Interface mutations in an antibody Fv against a tail protein

The target is a tail protein with the sequence: MKKTNTNTNSLINALLSRNKPTKVEIDGIDQPIYLRKITIGEQSALYKKVQTEEDTILNNSAYSILYSVCDENGEPMFTEADLPQIAQIDAGTVGELMDAIKKVNRFDEDEAELEKNS

The starting Fv, its heavy chain (HC) and light chain (LC) each numbered sequentially, is: VH: QITLKESGPTLVKPTQTLTLTCSFSGFSLSTEDIAVGWIRQPPGKALEWLALIDWDDTTSHTTSLKTRLTISKDTSKNQVVLTMTNMDPVDTATYYCARIYLNYLFLIIEDMIWGQGTTVTVSS VL: ELVLTQPPSVSAAPGQKVTISCSGSSSNVSIFSFSWYQQLPGTAPKLLIYDNSRRRSGIPDRFSGSKSGTSATLGITGLQTGDEADYYCGTVGGNRNILVFGGGTELTVL

Co-folded model of the target and the binder:
């Protein structure tokens, strides 16, 4: 691709488009849930929270849901204003979501095989 | 190759302070996401986590023994030191150190490599 | 305080399949990731399974792990006499600096 045919916004959008939503099903929830990969900026923010907060696993879960849950087009479903309500989701449902989020963010051989097929 | 070896006294009298050293090679405790922890196992009994120190100097200790445990590191010597005060016969156990690789994004133990252990007997 | 409960012992014949359960005492365990450790007689423990179902490098695929709700299961197929050991489950007990171990399960291969 020639440099003259690409500007910074076009390249950024192409790179961002690689983070395609994955549809998941949660038992007892009728509407589809879409998950995207957690970005490097979001990973950095999670790391800072782990270093500074006492109840890091529960807070990490709420932020992982905030960052990962999106619509079918990959647009965020939640904002930080939703964190109080996200924090009230029962532990069983959070556990299912976190298991799905971890699979979406895997970088090992098994995850590479799954992503190869999509 | 990652190895860890525990050293220290094998016999301690009640009320004395136990000092154990974990000497390791094949990794550095300055490496991000790496921690060294201590686990003990009384004869014929289950594993019990004791304490951990990570690459950024964060420490943690099992709640029941927190006032008795101190953990420190010397990154230049590739050593971690556990100190346990006021030893009692119930503290008789095999003491292990372990290298722990933490996934900070999801708080998962990605890997754990144990030393061979050292048996400490607390007896009058 | 989080407690992980395992059966004290299980047994099966060579070539058979066995499962070992690990039940958490708190609903928050459903968020946590389970690991499994093997301790052969007279040796230090070693990691078998982490993140519920992922095998450590070098662990044969006849060892498997799964999680359902607040419980985890270790499965071992094609049992060999060399599998006779104590097996422990573990998890992070509410933050990254605290490990919690189950009480252990003695596997006898008869």
């Amino acid at each position: 691709m020639k440099k003259t045919n690409t500007n910074t916004n076009s390249l950024i959008n192409a790179l961002l488009s690689r983070n395609k939503p994955t549809k998941v099903e949660i038992d007892g929830i009728d509407q589809p849930i879409y998950l995207r990969k957690i970005t490097i900026g979001e990973q950095s923010a999670l790391y800072k929270k782990v270093q500074t907060e006492e109840d890091t696993i529960l807070n990490n879960s709420a932020y992982s849901i905030l960052y990962s849950v999106c619509d079918e087009n990959g647009e965020p479903m939640f904002t930080e204003a939703d964190l109080p309500q996200i924090a009230q989701i029962d532990a069983g449902t959070v556990g299912e979501l976190m298991d799905a989020i971890k699979k979406v963010n895997r970088f090992d051989e098994d995850e590479a095989e799954l992503e190869k097929n999509s | 190759q990652i190895t860890l070896k525990e050293s220290g006294p094998t016999l301690v009298k009640p009320t004395q302070t136990l000092t154990l050293t974990c000497s390791f090679s094949g990794f550095s405790l300055s490496t991000e996401d790496i921690a060294v922890g201590w686990i003990r196992q009384p004869p014929g009994k289950a594993l019990e986590w004791l304490a951990l120190i990570d690459w950024d100097d964060t420490t943690s200790h099992t709640t029941s023994l927190k006032t008795r445990l101190t953990i420190s590191k010397d990154t230049s010597k590739n050593q971690v030191v556990l100190t346990m005060t006021n030893m009692d016969p119930v503290d008789t156990a095999t003491y292990y150190c372990a290298r722990i690789y933490l996934n900070y994004l999801f708080l998962i133990i990605e890997d754990m490599i144990w030393g061979q252990g050292t048996t400490v007997t607390v007896s009058s | 305080e989080l407690v992980l409960t395992q059966p004290p012992s299980v047994s099966a014949a060579p070539g058979q399949k066995v499962t070992i359960s690990c039940s958490g005492s708190s609903s928050n365990v459903s968020i946590f990731s389970f690991s499994w450790y093997q301790q052969l007689p007279g040796t230090a423990p070693k990691l078998l399974i982490y993140d519920n179902s992922r095998r450590r490098s070098g662990i044969p695929d006849r060892f498997s792990g799964s999680k359902s709700g607040t419980s985890a299961t270790l499965g071992i197929t094609g049992l060999q006499t060399g599998d006779e050991a104590d097996y422990y489950c573990g998890t992070v007990g509410g933050n990254r600096n605290i490990l919690v171990f189950g009480g252990g399960t003695e596997l006898t291969v008869l």

All structures and binding outcomes described here are predicted, and none has been measured.

With LC S30R, the first trial, the binder is predicted to hold the target about as tightly as the starting sequence. The serine's hydrogen bond to the backbone of target Ala91 gives way to packing against Ala91 and Gly95 and a salt bridge to Asp99. LC Lys67 loses its own bridge to that aspartate, so one charge pair may simply replace another. The starting sequence remains the working design.

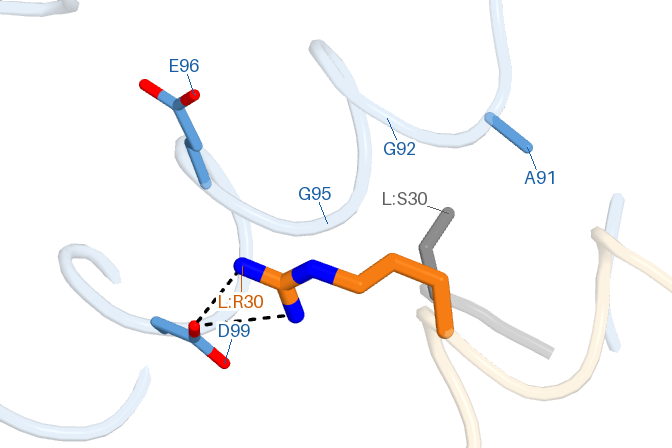
LC S30R near target Ala91, Gly95 and Asp99, with the old side chain gray, the new one orange and target residues blue. In every panel, a dashed line is a polar contact in that particular model; a bond that most other predictions lack is treated as absent in the text.

Relative to the working design, HC F106L/LC N28K greatly weakens the predicted association. HC Phe106 lies against target Ile38, Met98, Ile101, Lys102 and Asn105, whereas LC Asn28 only grazes Ala91. The variant cannot be placed reliably on the target. Leucine may underfill the space occupied by the ring, although the lysine could also contribute.

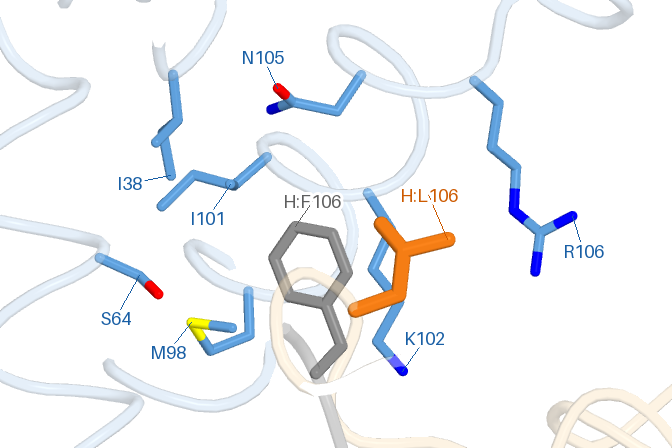
HC F106L among target Ile38, Met98, Ile101, Lys102 and Asn105.

The binder carrying HC L105Y/LC D51Y underperforms the working design in modelled binding. HC Leu105 normally meets target Gln43 and Leu46, and LC Asp51 pairs with Lys102. The positions of the tyrosines are uncertain, so crowding at the first site and a lost salt bridge at the second are both possible explanations.

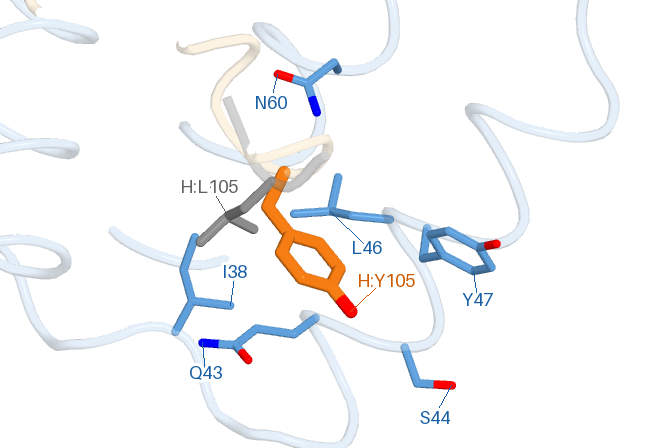
HC L105Y beside target Gln43, Leu46 and Asn60.

For the LC R54L variant, computed binding is essentially unchanged. The arginine rests against target Arg106 despite their shared positive charge, while leucine makes no stable target contact. Relief of repulsion may offset the lost packing. The mutation is not retained.

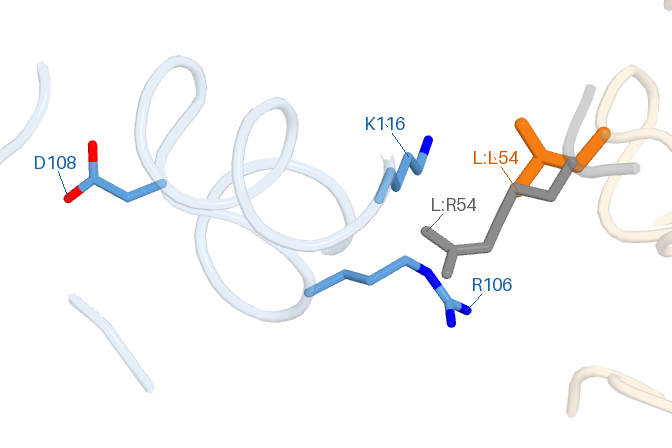
LC R54L near target Arg106, Asp108 and Lys116.

Given HC Y104H/F106Y, the variant is expected roughly to equal the working design, which stays as it is. HC Tyr104 packs against target Tyr47, but histidine only brushes Val50. HC Tyr106 keeps the contacts with Met98, Lys102 and Asn105 and gives up Ile38 and Ile101. Gains elsewhere, including a salt bridge from HC Glu110 to target Arg106, may compensate.

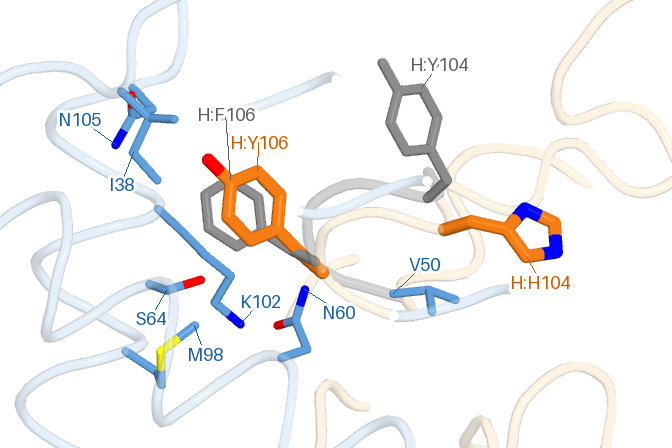
HC Y104H/F106Y with target Val50, Met98, Lys102 and Asn105.

The predicted effect of LC S30E is close to neutral, and it is not carried forward. Glutamate lies against target Ala91 and Gly92, and the hydrogen bond moves from the backbone of the former to that of the latter. HC Glu110 gains a salt bridge to target Arg106 while LC Lys67 loses its bridge to Asp99, suggesting another even exchange.

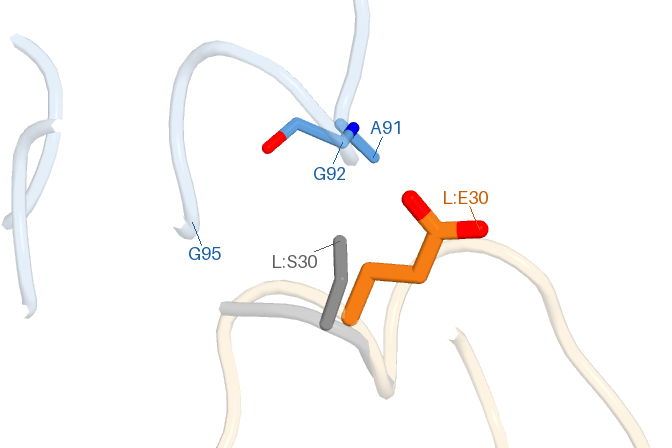
LC S30E beside target Ala91, Gly92 and Gly95.

With HC F106D/LC S30V, the binder is predicted to bind far less tightly, and no dependable arrangement of the complex emerges. Aspartate would bring a charge into the largely nonpolar surroundings of HC Phe106, and valine lacks the hydroxyl that bonds to target Ala91. This second large loss on removing the ring points to HC position 106, though neither trial isolates it.

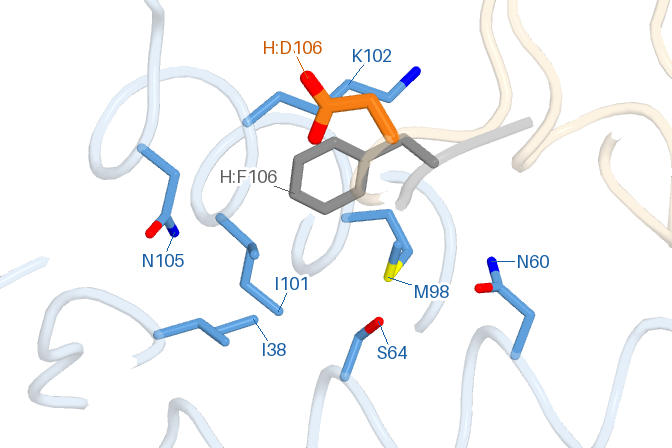
HC F106D among target Ile38, Met98, Ile101 and Lys102.

Relative to the working design, HC T58Y strengthens the predicted association. Threonine at this CDR-H2 position scarcely reaches target Gln51. Tyrosine packs against Val50 and Gln51 and hydrogen-bonds to the Val50 backbone, while nearby HC Asp56 gains contact with target Tyr47. The longer side chain probably helps by spanning a gap, offering both a flat ring and a hydroxyl. HC T58Y enters the working design.

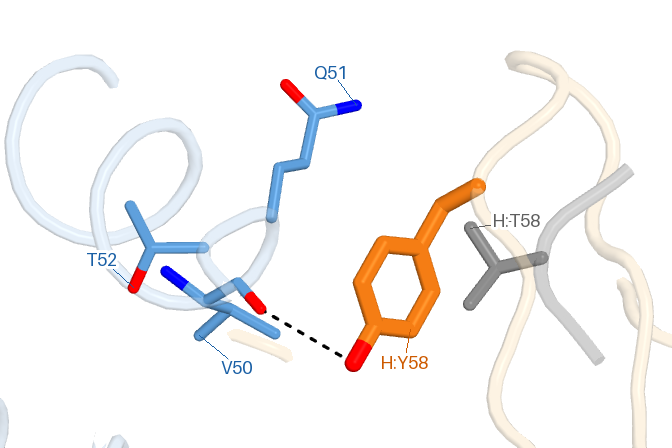
HC T58Y beside target Val50, Gln51 and Thr52.

The binder carrying HC D56Y/L107S approximately matches this new working design in modelled binding and is set aside. HC Tyr56 keeps the aspartate's contact with target Tyr47 and replaces its hydrogen bond to Gln51 with packing. HC Leu107 touches Ile57 and Asn60, of which serine retains Ile57. Both changes may be tolerated, or their effects may cancel.

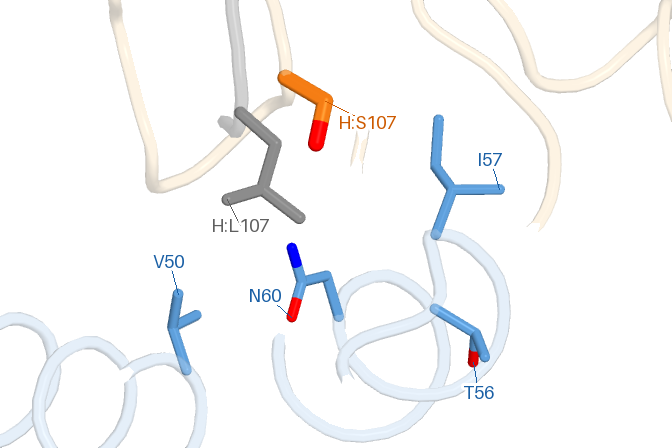
HC L107S near target Thr56, Ile57 and Asn60.

For the HC L107G/LC S30G variant, computed binding is worse. Unlike serine, glycine at HC position 107 loses target Ile57, and it only skims Asn60. LC Ser30 has marginal contacts with Ala91, Gly92 and Gly95, which dwindle to Gly95 alone, and LC Ile31 loses Ala91. Reduced packing and more flexible loops plausibly outweigh the restored bridge between LC Lys67 and target Asp99.

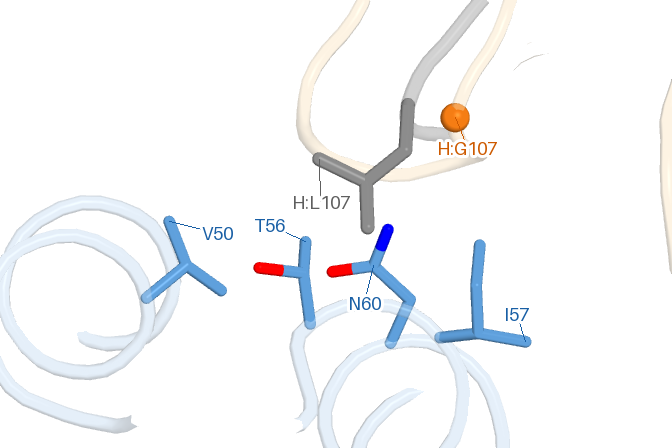
HC L107G near target Thr56, Ile57 and Asn60.

Given LC F32L/N97Y, the variant is expected to surpass the working design. Leucine preserves the phenylalanine's contact with target Ile57, and tyrosine reaches Val50 and Thr56 where asparagine had no lasting partner. In the same CDR-L3 loop, LC Asn95 gains hydrogen bonds to the backbone of target Glu54 and Thr56, and the LC Arg96 backbone bonds to Thr56. Closer engagement of this loop may explain the gain, but neither mutation is tested alone. Both are carried forward.

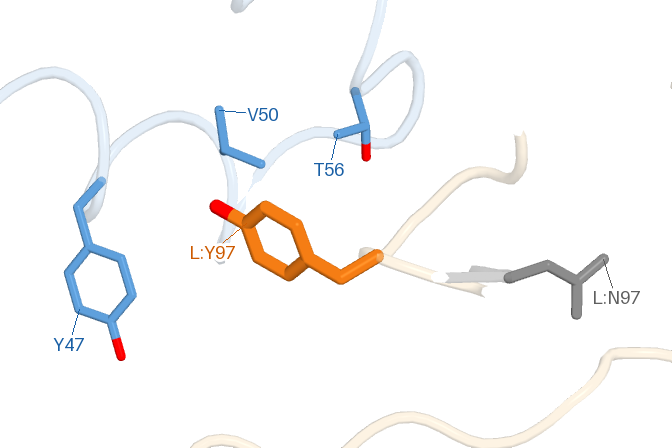
LC N97Y near target Tyr47, Val50 and Thr56, with the previous binder superimposed on the new pose.

The predicted effect of LC S30F/N95T is unfavorable. Phenylalanine adds target Gly92 to the serine's contact with Ala91. Threonine, however, loses the asparagine's hydrogen bonds to Glu54 and Thr56 and makes only glancing contact with Glu53 and Thr56, perhaps because its polar group has less reach. LC Ile31 also parts from target Ala91, and LC Tyr97 from Thr56, so either mutation could be responsible.

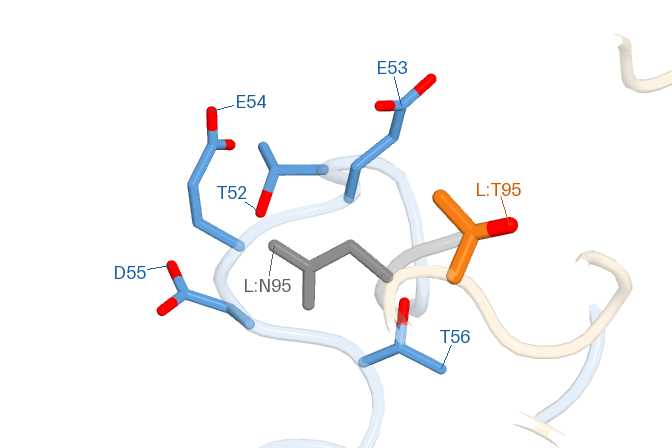
LC N95T beside target Glu53, Glu54 and Thr56.

With LC N28I/Y97V, the binder is predicted to bind more tightly. Isoleucine trades a faint contact with target Ala91 for packing against Ile57, a good nonpolar match. Valine keeps little of the tyrosine's contact with Val50 and Thr56, and the recently gained CDR-L3 hydrogen bonds disappear. Meanwhile HC Asp56 gains hydrogen bonds to target Gln51, and HC Tyr58 gains packing against Val50. These additions seem to outweigh the losses, and both mutations join the working design.

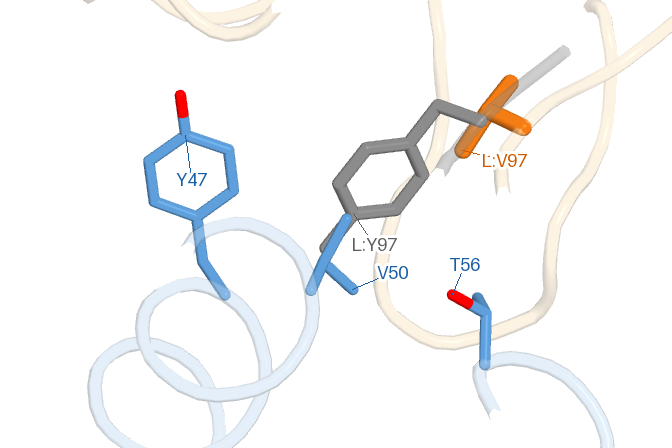
LC Y97V near target Tyr47, Val50 and Thr56.

Relative to the working design, HC F106Y/LC S57L greatly weakens the predicted association. Tyrosine still lies against target Met98, Ile101 and Lys102, and now hydrogen-bonds to Asn105 instead of packing against it. Leucine gives up only a slight contact with Asn117, and the HC Asp56 backbone loses its bond to target Gln51. These modest changes do not explain so large a drop, particularly as HC F106Y is tolerated alongside Y104H in the starting design.

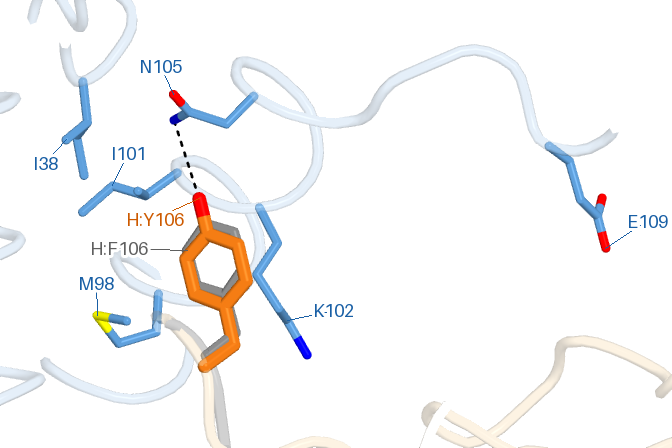
HC F106Y among target Met98, Ile101, Lys102 and Asn105.

The best design overall carries HC T58Y and LC N28I/F32L/N97V. It has a confidently modelled interface and is predicted to bind far better than the start. Its sequence is: VH: QITLKESGPTLVKPTQTLTLTCSFSGFSLSTEDIAVGWIRQPPGKALEWLALIDWDDYTSHTTSLKTRLTISKDTSKNQVVLTMTNMDPVDTATYYCARIYLNYLFLIIEDMIWGQGTTVTVSS VL: ELVLTQPPSVSAAPGQKVTISCSGSSSIVSILSFSWYQQLPGTAPKLLIYDNSRRRSGIPDRFSGSKSGTSATLGITGLQTGDEADYYCGTVGGNRVILVFGGGTELTVL

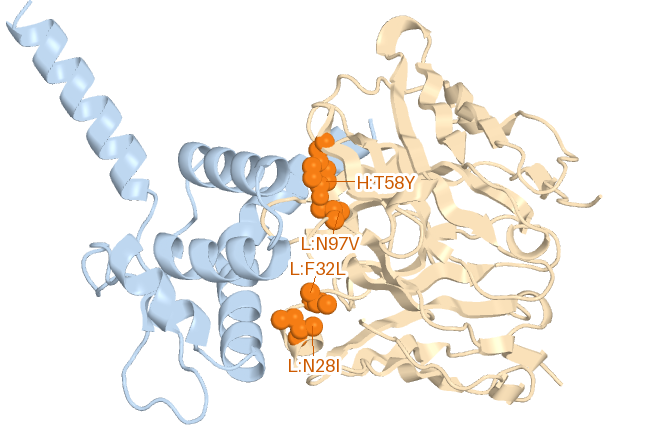
The final complex, with the target pale blue, the binder pale orange and side chains that differ from the start as orange spheres.

Taken together, the predictions favor an aromatic and nonpolar CDR-H3 against the target helices. HC Phe106 covers target Met98, Ile101, Lys102 and Asn105, while HC Tyr104 and Leu105 add packing and backbone hydrogen bonds to Asn60. HC position 107 appears to need a side chain that reaches Ile57, as leucine and serine both do. In CDR-H2, HC Asp54, Trp55 and Asp56 engage target Tyr47, and HC Tyr58, against Val50 and Gln51, provides the only gain traceable to a single mutation.

On the light chain, the favored design places aliphatic residues against nonpolar surface, with LC Ile28 and Leu32 on target Ile57 and LC Ile31 on Ala91 and Val94. LC Asn95 holds target Thr56 through its backbone, and LC position 97 need not be aromatic. Acidic side chains suit the target's basic patch, where LC Asp51 pairs with Lys102 and Arg106, and HC Glu110 with Arg106.

The predictions show little benefit from a charge at LC position 30 or leucine at LC position 54. With the caution that the evidence comes from paired mutations, they argue against removing the ring of HC Phe106, and they leave even tyrosine there in doubt. They likewise disfavor tyrosines in place of HC Leu105 and LC Asp51, glycines at HC position 107 and LC position 30, and phenylalanine at LC position 30 combined with threonine at LC position 95.